User: The target is a STAS domain-containing protein from Actinomycetota.

Target sequence: MGMALVHVTRIGTQVVVRLTGELGDAASAELDRAFDEVRVLASSLVAVDLQDVELVEGAGLDFIARLHACWRVKLLNAPTGLRARLASTG

Starting minibinder sequence: IEEFTPFEQFAFKAFQKYASKGLKKQFIKHVKKNIKNEEQLKEFKEFVRDWYGDETFVEAVLEEN

Structure prediction before any mutation:
Amino acid sequence: MGMALVHVTRIGTQVVVRLTGELGDAASAELDRAFDEVRVLASSLVAVDLQDVELVEGAGLDFIARLHACWRVKLLNAPTGLRARLASTG
Amino acid sequence: IEEFTPFEQFAFKAFQKYASKGLKKQFIKHVKKNIKNEEQLKEFKEFVRDWYGDETFVEAVLEEN
Repeated sequence: MGMALVHVTRIGTQVVVRLTGELGDAASAELDRAFDEVRVLASSLVAVDLQDVELVEGAGLDFIARLHACWRVKLLNAPTGLRARLASTG
Repeated sequence: IEEFTPFEQFAFKAFQKYASKGLKKQFIKHVKKNIKNEEQLKEFKEFVRDWYGDETFVEAVLEEN
């Protein structure tokens, strides 16, 4: 499946968001749904698991930035260079 | 934005394996025996504080063995 999937779960006391596939503008609706889910579940930290991500751009970058505006964000399995791209987009 | 260190990834995997089954002691024992230096010990203590949030359990982790 090459489409975007966003899975939100709690592990222990914190939220883990797993991003799969192509996280661009076409995934905006799924990303918006997931963000609302995170708002309901989150405590202080959101872990973002990128093991199965194929591409992060546009709405995908915005999604991670939106999380970071509200919570402490830690990346798991991030592709090389993604953190630098997030820093440049704000 | 932070990234999981290799040790934090190990701790997280162990957490999912043991803590999801209520095996707090086994989780602690497993991770502690793989700590090789003071930096990893500090990372482990912070991990427990972040992910468990149980004050009694955090205190137990902070004491010797």

Reply: The structures and binding effects discussed here all come from prediction rather than measurement.

User: Take the starting binder as the reference. With p.Ile1Trp, p.Glu2Ile and p.Glu3Ile, is binding tightened or loosened?

Reply: Loosened, by the look of the prediction. In the reference's opening loop, Ile1 rests against target His68, Leu75 and Leu86. Glu2 forms salt bridges with target Arg72 and Lys74, and Glu3 with target Arg83. The mutant cannot be placed reliably, but isoleucine cannot pair with these positive charges, which may explain the loss.

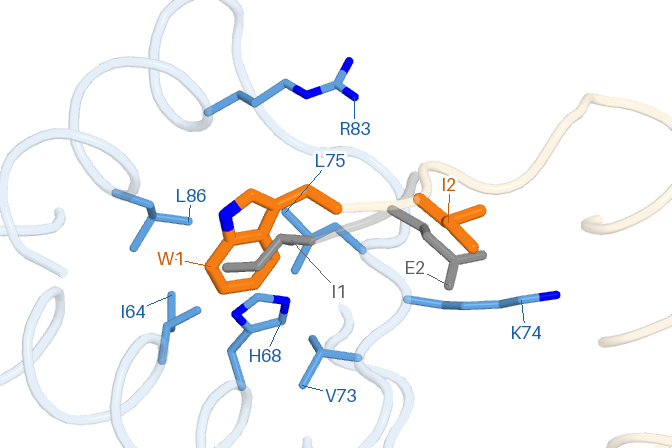
Binder swaps p.Ile1Trp and p.Glu2Ile near target His68, Lys74 and Leu75, with old side chains gray, new ones orange and target residues blue. These views use one predicted model apiece and draw its polar contacts as dashes; the discussion ignores those that don't recur across predictions.

User: How is the favourability of binding affected by p.Glu2Gln, p.Glu3Asp and p.Asp50Phe?

Reply: It is predicted to go down. Asp50, in the binder's third helix, normally shares target Arg72 with Glu2 and makes backbone hydrogen bonds to target Thr13 and Gln14. The mutant's position is uncertain, though neutralising both partners of that arginine is a plausible cost.

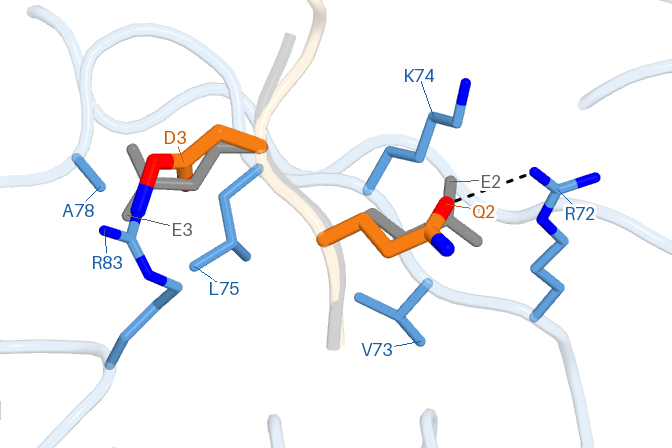
Binder swaps p.Glu2Gln and p.Glu3Asp near target Arg72, Lys74 and Arg83.

User: Would p.Asp50Ser with p.Gly53Ile bind any differently from the reference?

Reply: Yes, more weakly in the prediction. Ser50 keeps the backbone hydrogen bonds to target Thr13 and Gln14 but loses the salt bridge to target Arg72. Binder loop residue 53 only grazes target Thr13 before and after. The missing charge is the visible suspect, although replacing a flexible glycine could also strain the loop.

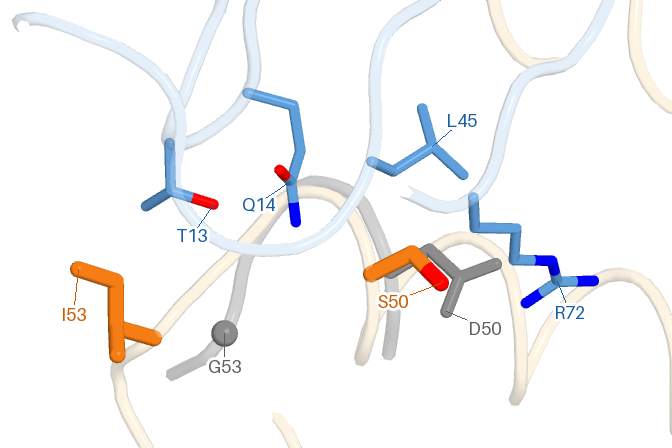
Binder swaps p.Asp50Ser and p.Gly53Ile near target Thr13, Gln14 and Arg72.

User: Do p.Phe15Val, p.Tyr52Trp and p.Gly53Pro tighten or loosen binding?

Reply: They are predicted to loosen it, and no dependable arrangement emerges. Phe15, in the binder's first helix, covers target Ile11 and Gly12, which the shorter valine may not reach. Binder Tyr52, in the third helix, and Gly53 hardly meet target Thr13, so their swaps might act through the binder's shape.

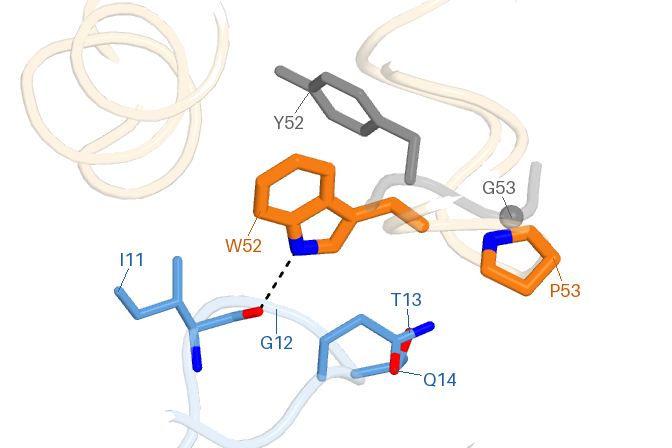
Binder swaps p.Tyr52Trp and p.Gly53Pro near target Thr13 and Gln14.

User: What happens to the favourability of binding with p.Glu3Tyr, p.Glu8Asp and p.Trp51Ser?

Reply: The computed favourability falls sharply. The reference's Trp51, in the third helix, lies against target Ile11, Gln14, Val16, Leu45 and Ala47, a largely nonpolar patch that serine is probably too small to cover. Tyrosine removes binder Glu3's charge, and aspartate shortens binder Glu8, which reaches from the first helix to target Lys74. Without a trustworthy mutant structure, any of these could contribute.

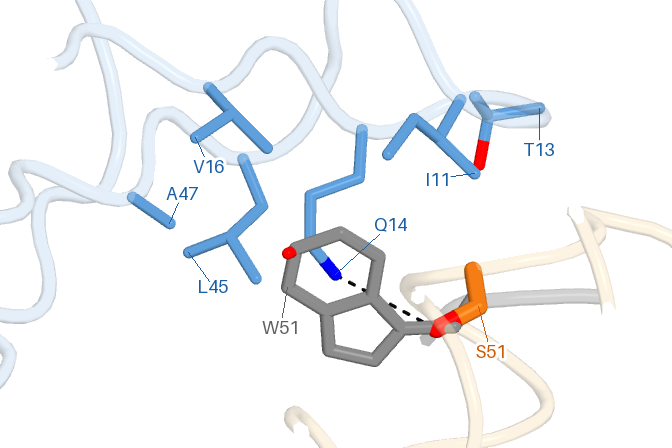
Binder swap p.Trp51Ser near target Ile11, Val16, Leu45 and Ala47.

User: Would p.Glu2Gln and p.Phe15Trp leave the binder binding any differently?

Reply: Yes, weaker binding is expected, with no clear placement. Glutamine matches binder Glu2 in size but lacks the charge that attracts target Arg72 and Lys74. Tryptophan may also fit less well than binder Phe15 over target Ile11 and Gly12. The two effects cannot be separated.

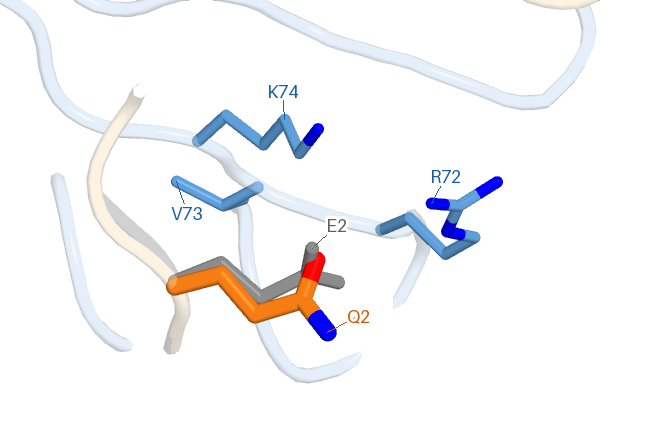
Binder swap p.Glu2Gln near target Arg72, Val73 and Lys74.

User: With p.Ile1Val, p.Glu2Val and p.Glu8Asn, is binding tightened or loosened?

Reply: Greatly loosened, going by the prediction. Binder Glu2 and Glu8 both pair with target Lys74 in the reference, and neither replacement is charged. Valine also offers less surface than binder Ile1 to target Leu75 and Leu86. These are inferences, since the mutant has no settled position.

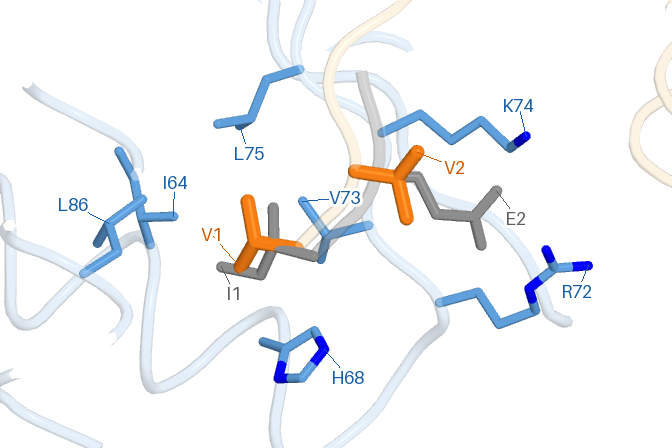
Binder swaps p.Ile1Val and p.Glu2Val near target His68, Arg72, Lys74 and Leu75.

User: How do p.Ile1Met and p.Gln9Lys affect the favourability of binding?

Reply: It goes up in the prediction. Met1 retains contact with target His68, Leu75 and Leu86 and also reaches target Ile64 and Val73, perhaps because a long, flexible chain fits this mostly nonpolar pocket better. In the binder's first helix, Lys9 lies against target Leu76 as glutamine does and adds a hydrogen bond to target Asn77. Either could help, and both enter the new reference.

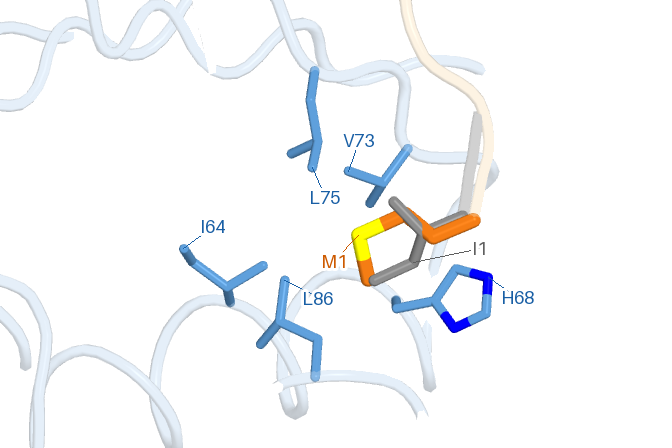
Binder swap p.Ile1Met near target Ile64, His68, Val73, Leu75 and Leu86.

User: Would p.Tyr18Phe, p.Ser20Gln and p.Glu39Lys bind any differently from that reference?

Reply: Yes, more strongly, as modelled. In the binder's first helix, Ser20 has no lasting target contact, whereas the longer Gln20 reaches target Ile11. Binder residues 18 and 39, in the first and third helices, make no consistent contact before or after. The added packing may help, but indirect effects remain possible. All three swaps join the reference.

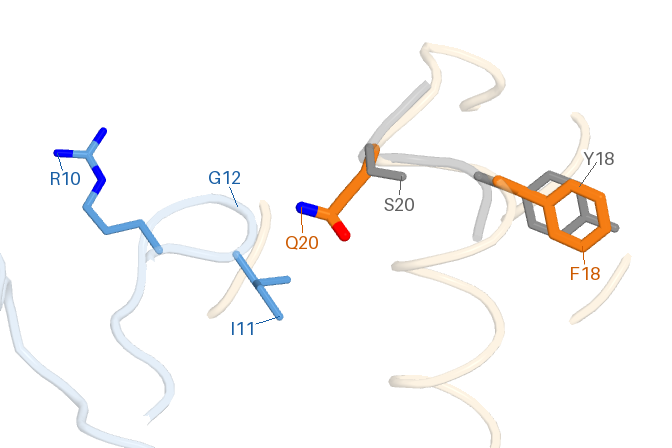
Binder swaps p.Ser20Gln and p.Tyr18Phe, with target Arg10, Ile11 and Gly12.

User: Is binding tightened or loosened by p.Glu2Trp, p.Glu8Trp and p.Gln20Tyr?

Reply: Much loosened, according to the prediction, and the mutant's placement is unresolved. Bulky neutral rings replace the binder glutamates that pair with target Arg72 and Lys74, and probably compensate poorly for those salt bridges. Whether tyrosine preserves binder Gln20's contact with target Ile11 is unknown.

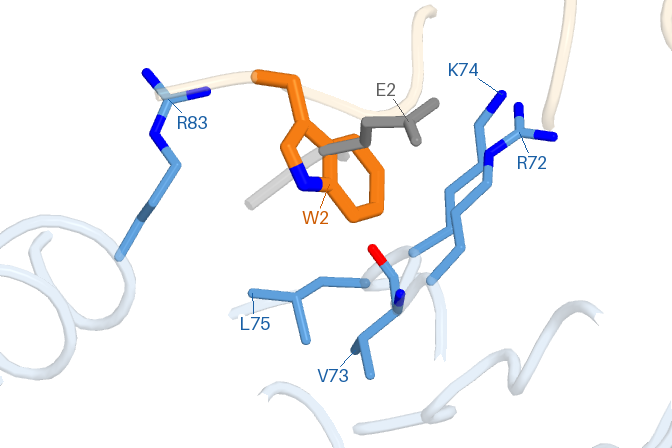
Binder swap p.Glu2Trp, overlaid on the reference's pose, near target Arg72, Lys74 and Leu75.

User: How does the favourability of binding respond to p.Phe4Met, p.Glu8Asp and p.Tyr52Arg?

Reply: A large drop is predicted. Phe4, in the binder's opening loop, nestles against target Ala47, Lys74, Leu75 and Leu76, and its backbone hydrogen-bonds to that of Leu75. Methionine may support this less well than a flat ring. Binder Asp8 might also fall short of target Lys74, while binder Arg52 adds positive charge where tyrosine only skims target Thr13. No reliable structure distinguishes these possibilities.

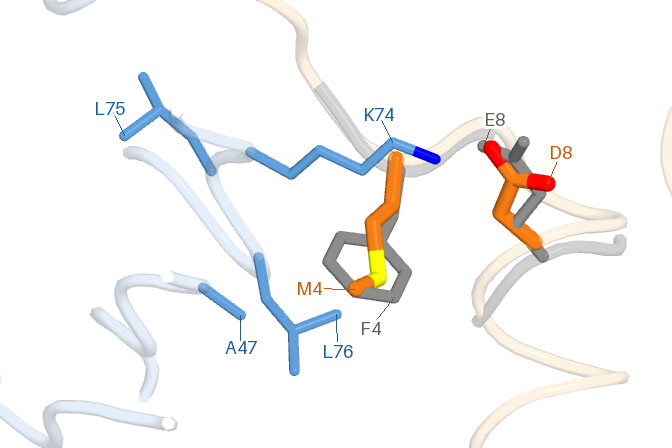
Binder swaps p.Phe4Met and p.Glu8Asp near target Ala47, Lys74, Leu75 and Leu76.

User: Would p.Met1Asp with p.Phe4Leu bind any differently?

Reply: Yes, far more weakly by prediction, with no convincing bound arrangement. Aspartate puts a charge where binder Met1 meets target Ile64, Val73, Leu75 and Leu86, which is likely costly among such greasy side chains. Leucine also removes binder Phe4's ring from beside target Leu76.

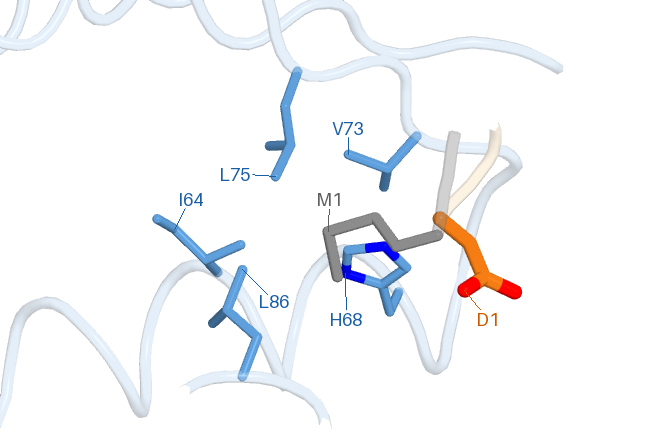
Binder swap p.Met1Asp near target Ile64, His68, Val73, Leu75 and Leu86.

User: With p.Phe4Leu and p.Gln20Leu, is binding tightened or loosened?

Reply: Markedly loosened, by the look of the prediction, even with binder Met1 intact. The mutant's position is again unclear. Leucine seems chemically reasonable in place of binder Gln20 beside target Ile11, so suspicion leans toward the loss of binder Phe4, though neither swap is tested alone.

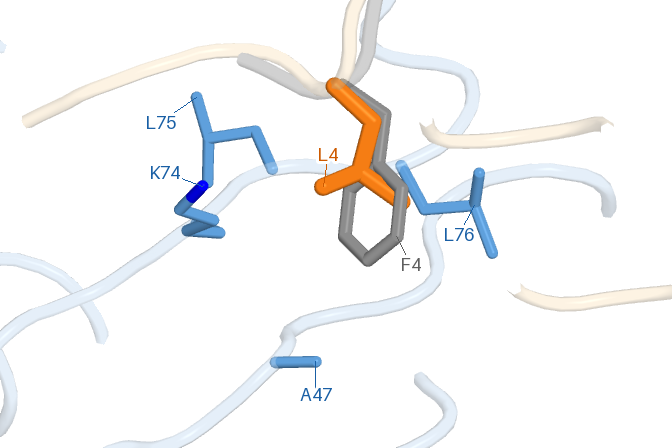
Binder swap p.Phe4Leu near target Ala47, Lys74, Leu75 and Leu76.

User: How is the favourability of binding affected by p.Glu3Asp, p.Gln20Pro and p.Asp50Asn?

Reply: It goes down steeply in the calculation. Binder Asp3 keeps the salt bridge to target Arg83 but loses contact with target Leu75. Binder Asn50, like serine earlier, keeps the backbone hydrogen bonds but loses the bridge to target Arg72. Binder Pro20 and Phe12 both lose target Ile11, possibly because proline distorts the first helix. A new backbone hydrogen bond from binder Met1 to target His68 apparently cannot compensate.

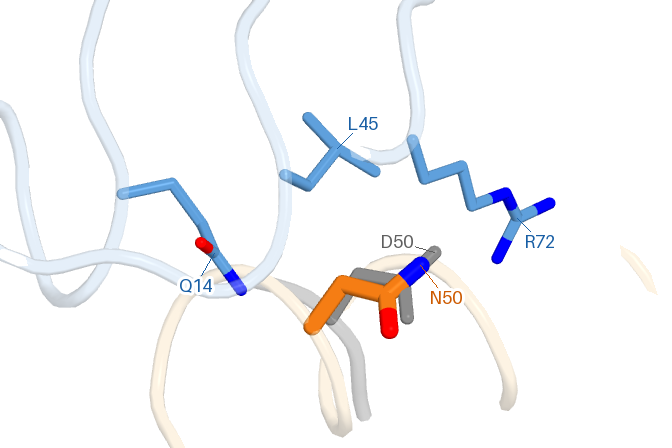
Binder swap p.Asp50Asn near target Gln14, Leu45 and Arg72.

User: Would p.Phe4Tyr and p.Tyr52His bind any differently from the reference?

Reply: Yes, much weaker binding is predicted, and the mutant cannot be positioned with confidence. Tyrosine keeps binder Phe4's ring but adds a hydroxyl, which may be hard to accommodate by target Ala47 and Leu76. Binder Tyr52 has little target contact to lose, though histidine could matter indirectly.

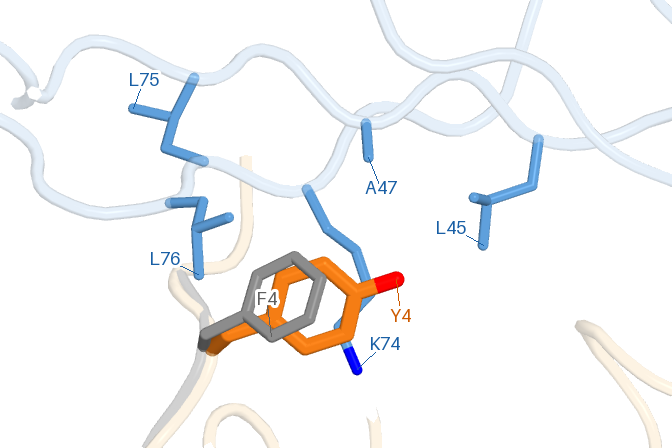
Binder swap p.Phe4Tyr near target Leu45, Ala47, Lys74 and Leu76.

User: Do p.Lys21Arg, p.Phe44Leu and p.Tyr52Ser tighten or loosen binding?

Reply: They tighten it, by the look of the prediction, and all three are kept. Binder residues 21 and 44, in the first and third helices, have no regular target contact before or after. Binder Ser52 merely brushes target Thr13, as tyrosine does. The contacts do not explain this gain.

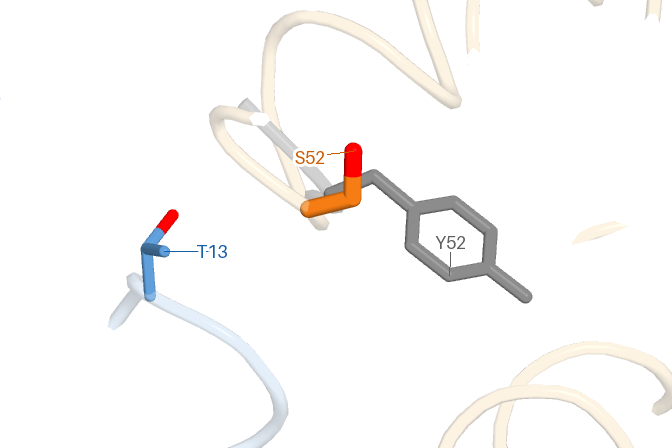
Binder swap p.Tyr52Ser near target Thr13.

User: Which design comes out best overall?

Reply: That last mutant, which is predicted to bind far better than the start and has a confidently modelled interface. It carries p.Ile1Met, p.Gln9Lys, p.Tyr18Phe, p.Ser20Gln, p.Lys21Arg, p.Glu39Lys, p.Phe44Leu and p.Tyr52Ser.

Final sequence: MEEFTPFEKFAFKAFQKFAQRGLKKQFIKHVKKNIKNEKQLKELKEFVRDWSGDETFVEAVLEEN

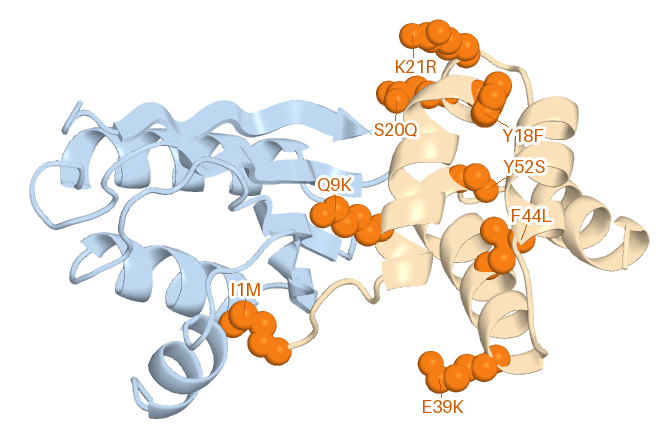
The whole final complex, with the target pale blue, the binder pale orange and side chains that differ from the start as orange spheres.

User: What does this target want from a binder?

Reply: The predictions favour an opening loop that pairs its backbone with target Val73 and Leu75. It carries a long, flexible, nonpolar side chain at binder position 1 and phenylalanine at 4, where methionine, leucine and tyrosine appear only in mutants that fare much worse.

They also favour acidic side chains facing the target's positive charges: binder Glu2 and Asp50 for Arg72, Glu3 for Arg83, and Glu8 for Lys74. Aromatic rings cover the nonpolar surface, with binder Phe12 and Trp51 on target Ile11 and Val16, and binder Phe15 on target Ile11 and Gly12. At the edges, longer polar side chains add contacts, binder Lys9 with target Asn77 and binder Gln20 with target Ile11. Binder position 52 needs no ring.

The predictions argue against neutralising those acids, shrinking the aromatic residues, placing a charged side chain at position 1 or putting proline in the first helix. Every swap comes with others, so these preferences are inferred from combinations.